The target is a recombinase domain-containing protein from Hyphomicrobiales, and the sequence used here may be just one domain of it. The binding site is a largely helical surface with a little loop at its edges.

The target sequence is: MIEPRLLHQAASRKVSSERLVTLVAGIKRANPDLTLAQIGAQLEAMYERTPRGGARWAPSSVKSLLDRAEKLRLLDAETL

The binder is a nanobody (VHH), which starts as: EVQLVESGGGVVQPGGSLRLSCVASRITSLSDVMAWYRQTPGNQRDWLATIIGRSPTTYADSVKGRFTVSRDNAKNTVYLQMNSLRPEDTALYYCRDAIYNYWGQGTLVTVSS

Folding the sequences together gives this model.
């Protein structure tokens, strides 16, 4: 039997991650010329936490979210 | 279905000011990422400014210091305050919900020399 707390925590982290993917996709879609570092700086200025809870957004963390957004087809200019 | 409606365009002299509004209908709240663009005939839409959450706001270099984006979530409205307008600012101005990829119909700004 799966403990309710562990299931709840897993679902909570998934929802947080999906929100961050959507947010980062929207930022990139609005201005595609933004670099990974610029997107990270935006997220830091918004006080957004990384999926692991950190306050600092390394370019690799932004890229990971953008790669997921691309797999989900959130970055297609014509579709989005 | 969300609709975005821009308004506030018109004819203004160089050096003048205009405030554009973008009202979102059929939703209870604006999305986190809203943006303004402009387009001249025969060209692609040019990004001008993005407002994300309460802040920060980013601007294209061509308008930085002259244009300001703000939002009023109670009215589901995003504003573009345009100051020190120049003839090259003449364009059709669009707002966009960049989270859900909705566009408005545009509002025309003409800066007469």
């Amino acid at each position: 039997m799966i403990e309710p707390r562990l299931l709840h925590q897993a679902a909570s982290r998934k929802v947080s991650s999906e929100r961050l993917v959507t947010l980062v996709a929207g930022i990139k879609r609005a201005n595609p010329d933004l670099t990974l570092a610029q997107i990270g700086a935006q997220l830091e200025a918004m006080y957004e936490r990384t999926p692991r809870g950190g306050a600092r957004w390394a370019p690799s963390s932004v890229k990971s979210l953008l790669d997921r957004a691309e797999k989900l087809r959130l970055l297609d200019a014509e579709t989005l | 279905e969300v609709q975005l409606v821009e308004s506030g365009g018109g004819v203004v002299q160089p050096g003048g000011s205009l405030r554009l509004s973008c009202v979102a209908s059929r939703i209870t709240s604006l999305s986190d990422v809203m943006a303004w663009y402009r387009q001249t005939p025969g060209n692609q839409r040019d990004w001008l400014a993005t407002i994300i959450g309460r802040s920060p706001t980013t601007y294209a270099d061509s308008v930085k210091g002259r244009f300001t984006v703000s939002r009023d979530n109670a009215k589901n409205t995003v504003y573009l305050q345009m100051n020190s307008l120049r003839p090259e600012d003449t364009a059709l101005y669009y707002c966009r919900d960049a989270i859900y990829n909705y566009w408005g119909q545009g509002t025309l700004v003409t800066v007469s020399s």

Numbering runs sequentially along each chain and follows no antibody scheme. The site comprises target Thr22, Leu23, Gly26, Ile27, Arg29, Ala30, Gln42, Ala45, Met46 and Thr79 in helices, and Asn31 and Leu80 in loops. Every structure and binding outcome here is computed, and nothing is measured. Each candidate is made from, and compared with, the best design so far, called the baseline.

What does R54P, in the binder's CDR2, do to the complex?

It is predicted to improve binding, and it becomes the baseline. Neither Arg54 nor Pro54 holds a steady contact with the target at this stage, so contacts do not explain the gain. Proline restricts the backbone and may favor a loop shape that suits the site.

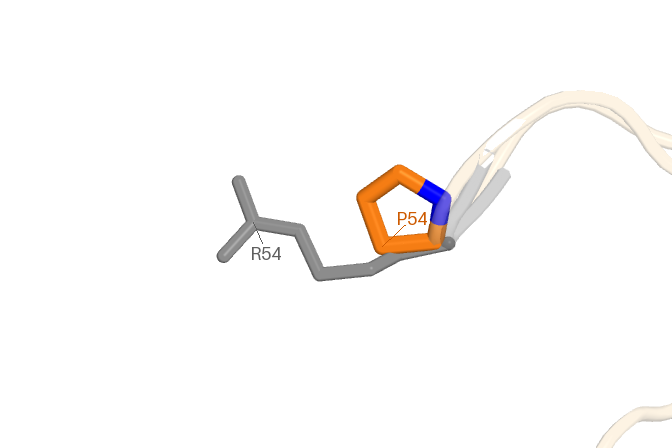
Close-up of R54P, with no target residue near enough to draw; in the close-ups, old side chains are gray, new ones orange and target residues blue. In every panel, a dashed line is a polar contact in that particular model; the text counts only contacts that most of the models share.

How does the framework mutation T50Q fare?

It is predicted to impair binding severely and is dropped. Binder Thr50 only grazes target Ala30, yet with glutamine the nanobody can no longer be placed reliably on the target. A light contact need not mean spare room, and the longer side chain may crowd the helix.

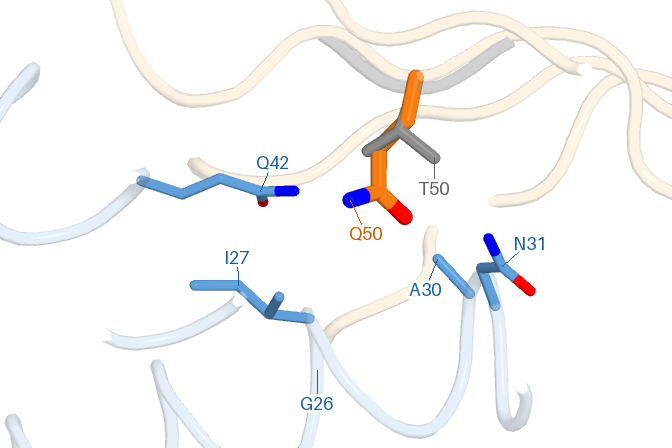
T50Q overlaid on the baseline pose, with target Gly26, Ile27, Ala30, Asn31 and Gln42.

What follows when R96G removes a side chain from CDR3?

Predicted affinity decreases sharply, so the baseline stands. Binder Arg96 lies against target Arg29 and hydrogen-bonds to its backbone, despite the closeness of their positive charges. Glycine leaves the binding geometry uncertain, which suggests that these contacts are worth more than any repulsion costs.

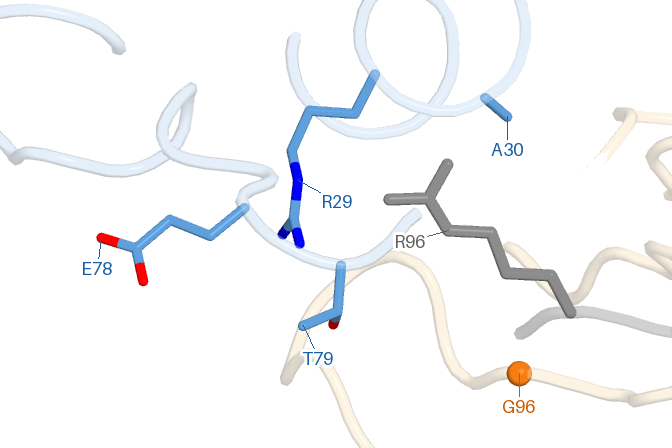
R96G with target Arg29, Ala30, Glu78 and Thr79.

What is the effect of S55D, which puts a negative charge in CDR2?

The candidate is predicted to bind worse and is set aside. Neither serine nor aspartate touches the target consistently, so the contacts offer no explanation. The charge might alter the loop's preferred shape or be costly to hold near the target surface.

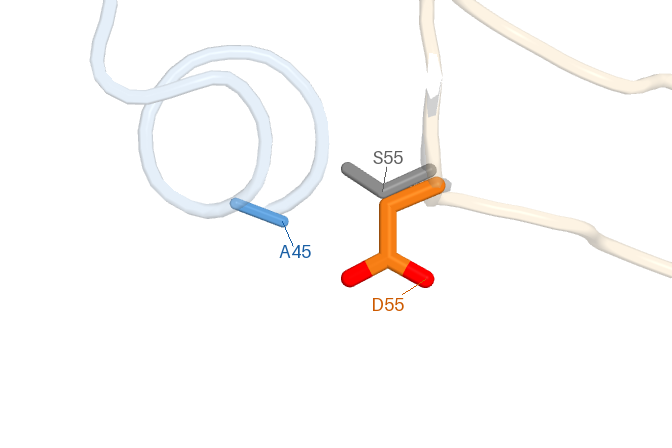
S55D with target Ala45.

How does the complex respond to T58N, an exchange of polar residues in CDR2?

The modelled interface deteriorates greatly, and threonine stays. Binder Thr58 rests against target Gln42, whereas the asparagine candidate has no dependable docking arrangement. Polarity alone seems insufficient, perhaps because an amide fits this spot less well than a compact hydroxyl side chain.

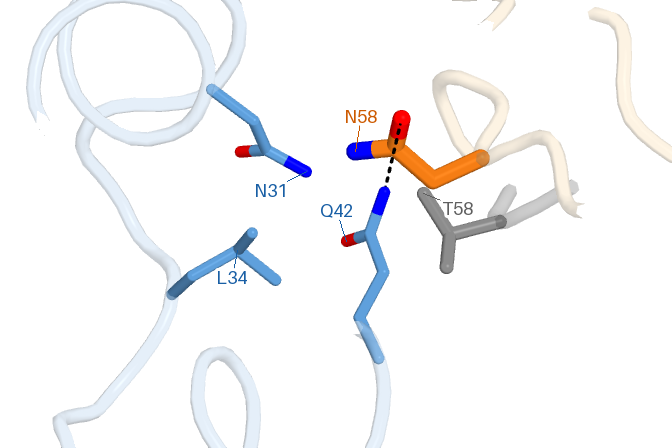
T58N with target Asn31, Leu34 and Gln42.

What happens when R96E reverses a charge in CDR3?

It is predicted to destabilize the complex strongly and is discarded. Glutamate might look like a natural partner for target Arg29, but no convincing bound structure emerges. Binder Arg96 donates a hydrogen bond to that residue's backbone, which a carboxylate cannot do, and this role probably matters more than charge pairing.

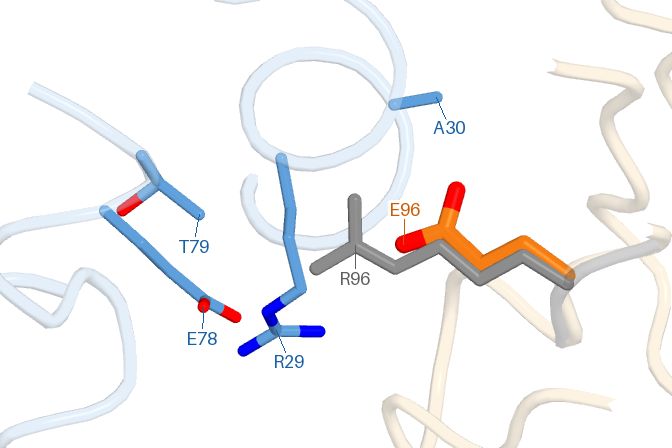
R96E overlaid on the baseline pose, with target Arg29, Ala30, Glu78 and Thr79.

Where does T50I, a hydrophobic substitution in the framework, leave the design?

It is predicted to bind far worse, and the baseline is unchanged. The faint contact between binder Thr50 and target Ala30 gives way to an unresolved binding mode. Glutamine and isoleucine differ in polarity, but both are larger than threonine and lack its hydroxyl, so either feature could be responsible.

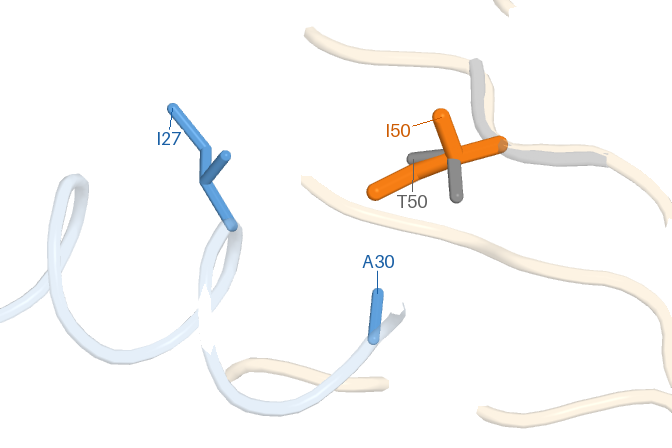
T50I overlaid on the baseline pose, with target Ile27 and Ala30.

What comes of placing an aromatic ring in CDR2 with I52F?

Predicted affinity decreases steeply, and the mutation is not kept. Binder Ile52 nestles among target Ile27, Gln42 and Met46, while the phenylalanine candidate cannot be positioned with confidence. This mostly nonpolar patch suits a hydrophobic residue, but a broad, rigid ring is probably too bulky for it.

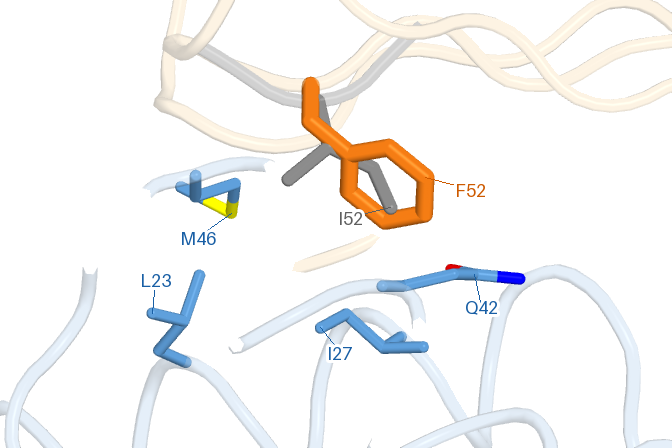
I52F overlaid on the baseline pose, with target Leu23, Ile27, Gln42 and Met46.

How does Y100R, in CDR3, compare with the baseline?

It is predicted to stabilize the complex and is carried forward with R54P. Neither Tyr100 nor Arg100 keeps a steady hold on the target, but nearby contacts change. Binder Arg96 gains a hydrogen bond to the backbone of target Thr79, and binder Asn101 stops leaning on target Arg29. The benefit may therefore be indirect, arising from a shift in how CDR3 sits.

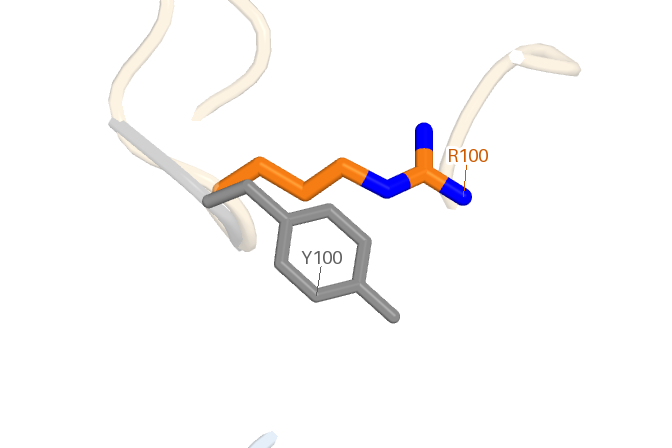
Y100R, with no target residue near enough to draw.

What does V33Y do in CDR1?

It is predicted to impair binding greatly, so valine remains. Binder Val33 fits against target Gly26 and Ile27, and with tyrosine there is no trustworthy placement. Because glycine has no side chain, the target helix can approach closely here, likely leaving a space that matches valine but not a large ring.

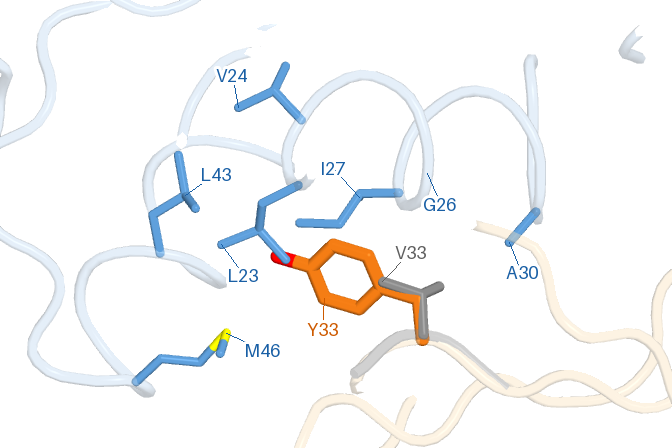
V33Y overlaid on the baseline pose, with target residues including Leu23, Gly26, Ile27, Ala30 and Met46.

And what of V33A, which makes the same position smaller?

This candidate is also predicted to bind much worse and is dropped. Its binding mode is uncertain, and alanine probably cannot fill the space that valine occupies over target Gly26 and Ile27. Together, the two substitutions suggest a narrow size preference.

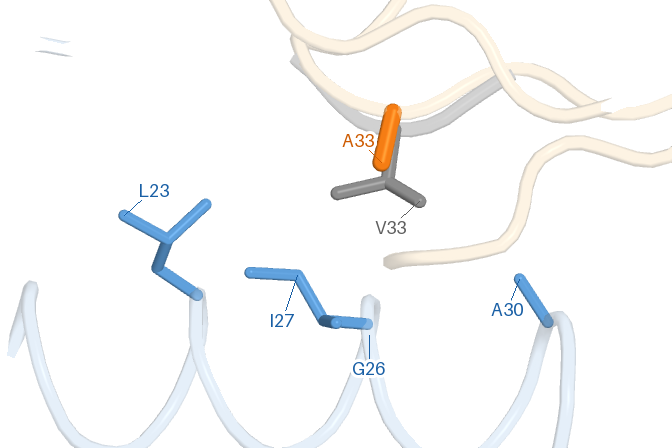
V33A overlaid on the baseline pose, with target Leu23, Gly26, Ile27 and Ala30.

What results when T58S trims a methyl group from CDR2?

Predicted affinity is essentially unchanged, and the baseline keeps threonine. Binder Ser58 only brushes target Gln42, where Thr58 sits firmly against it, so that packing appears dispensable. Set beside the asparagine result, this points to small size or the hydroxyl as the feature that matters.

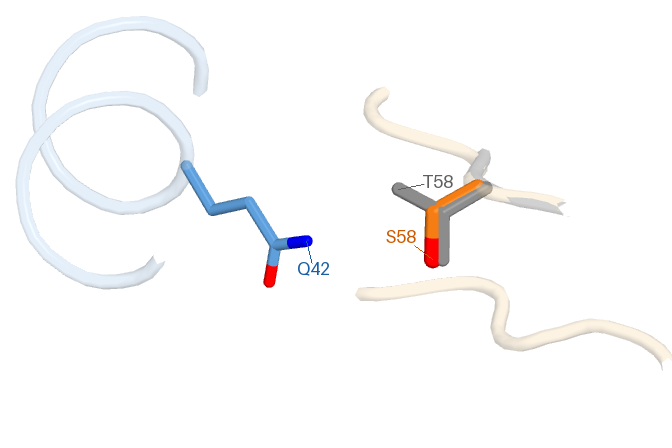
T58S with target Gln42.

How does N101D, which turns a CDR3 amide into an acid, affect binding?

The modelled interface deteriorates, and asparagine is retained. In the current baseline, binder Asn101 lies against target Thr79 and hydrogen-bonds to its backbone. Asp101 makes only a glancing contact with target Arg29, and the bond from binder Arg96 to the Thr79 backbone disappears too. Aspartate lacks the amide's hydrogen-bond donor, which plausibly loosens this whole corner.

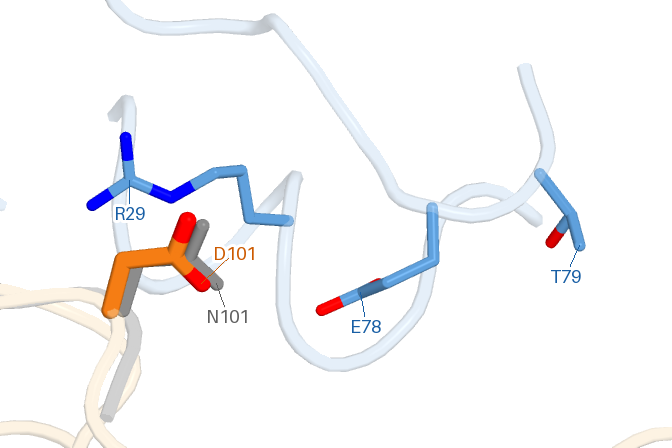
N101D with target Arg29, Glu78 and Thr79.

What is the outcome of lengthening an acidic CDR1 residue with D32E?

The candidate is predicted to bind about as well as the baseline and is not adopted. Binder Asp32 scarcely reaches target Leu23, while Glu32 forms a salt bridge with target Arg19 but also approaches the negative charge of target Glu48. Elsewhere, binder Asn101 regains contact with target Arg29. Attraction and repulsion may roughly cancel, so a new salt bridge has to be judged with its surroundings.

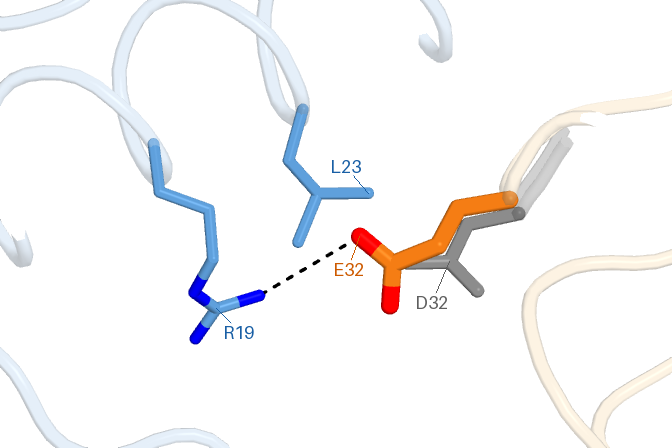
D32E with target Arg19 and Leu23.

How does R96K, which keeps the positive charge in CDR3, perform?

It is predicted to destabilize the complex severely, and arginine stays. Binder Arg96 lies along target Arg29 and hydrogen-bonds to the backbones of both Arg29 and Thr79, whereas Lys96 merely skims Arg29. Since glycine, glutamate and lysine all fare poorly, the likely requirement is arginine's flat guanidinium group, which can donate hydrogen bonds in several directions.

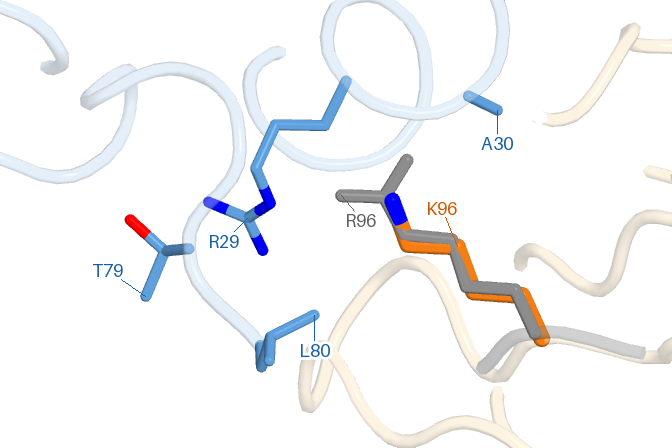
R96K with target Arg29, Ala30, Thr79 and Leu80.

What happens when I52L exchanges a CDR2 residue for its isomer?

Predicted affinity increases, and the mutation joins R54P and Y100R in the baseline. Binder Leu52 meets target Ile27, Gln42 and Met46 just as isoleucine does, so no new partner explains the gain. Moving the branch point outward may give a closer fit without the extra volume of phenylalanine.

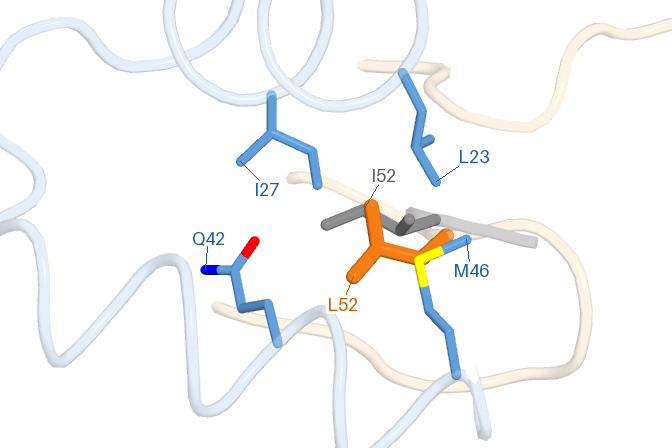
I52L with target Leu23, Ile27, Gln42 and Met46.

What does A98L, a larger hydrophobic residue in CDR3, bring?

The modelled interface deteriorates drastically, and the baseline holds. Binder Ala98 tucks against target Gly26 and Ala30, while its backbone hydrogen-bonds to target Arg29. Leucine yields no reliable bound arrangement, probably because its bulk holds the loop away from the helix.

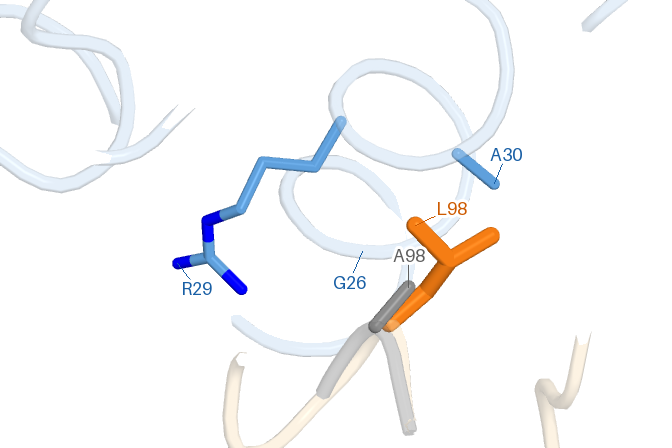
A98L overlaid on the baseline pose, with target Gly26, Arg29 and Ala30.

How does A98I, with its branch nearer the backbone, turn out?

It is predicted to impair binding heavily and is left out. The close fit of binder Ala98 against target Gly26 and Ala30, with its backbone bond to Arg29, again gives way to an uncertain placement. Both isomers behave alike, so volume seems to matter more here than branching.

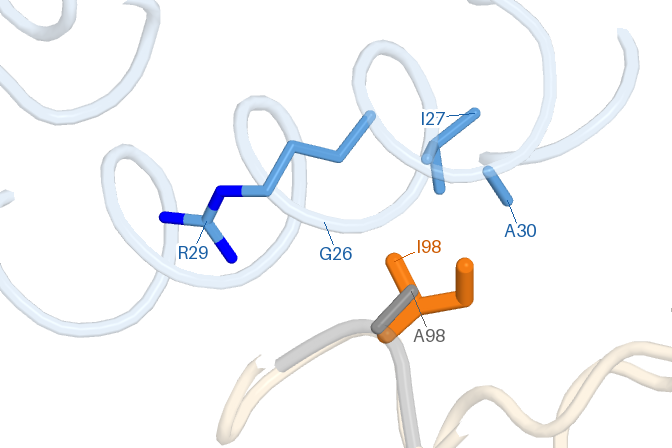
A98I overlaid on the baseline pose, with target Gly26, Ile27, Arg29 and Ala30.

The best design overall carries I52L/R54P/Y100R. It is predicted to bind far better than the starting nanobody, and its interface is modelled with confidence.

Its sequence is: EVQLVESGGGVVQPGGSLRLSCVASRITSLSDVMAWYRQTPGNQRDWLATILGPSPTTYADSVKGRFTVSRDNAKNTVYLQMNSLRPEDTALYYCRDAIRNYWGQGTLVTVSS

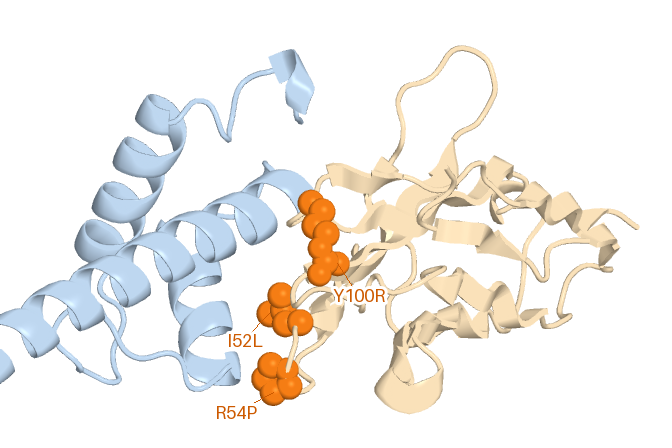
The whole final complex, with the target pale blue, the binder pale orange and the side chains of I52L/R54P/Y100R as orange spheres.

For this target, the predictions favor a binder that fits closely over the helix bearing Gly26, Ile27 and Ala30, using valine at binder position 33, threonine at 50 and alanine at 98. Binder Ile99 extends that surface to target Thr22 and Leu23 and makes a backbone hydrogen bond to Arg29. In the framework, Tyr37 hydrogen-bonds to the backbone of target Ala30, and Trp47 rests on target Asn31. Positions 37, 47 and 99 are never varied, so their tolerance is unknown.

The patch of target Ile27, Gln42 and Met46 favors a medium aliphatic residue at binder position 52, with leucine the best of those tried. In the final model, binder Pro54 and Pro56 also lie against Met46, and position 58, beside Gln42, appears to accept threonine or serine. At the polar edge, the predictions favor hydrogen-bond donors facing the target backbone: binder Arg96 for Arg29 and Thr79, and binder Asn101 for Thr79. Binder Arg100 seems to help indirectly.

The predictions argue against added bulk at binder positions 33, 50 and 98, shrinking Val33 to alanine, an aromatic ring at 52, asparagine at 58, aspartate at 55 or 101, and replacing Arg96, even with lysine.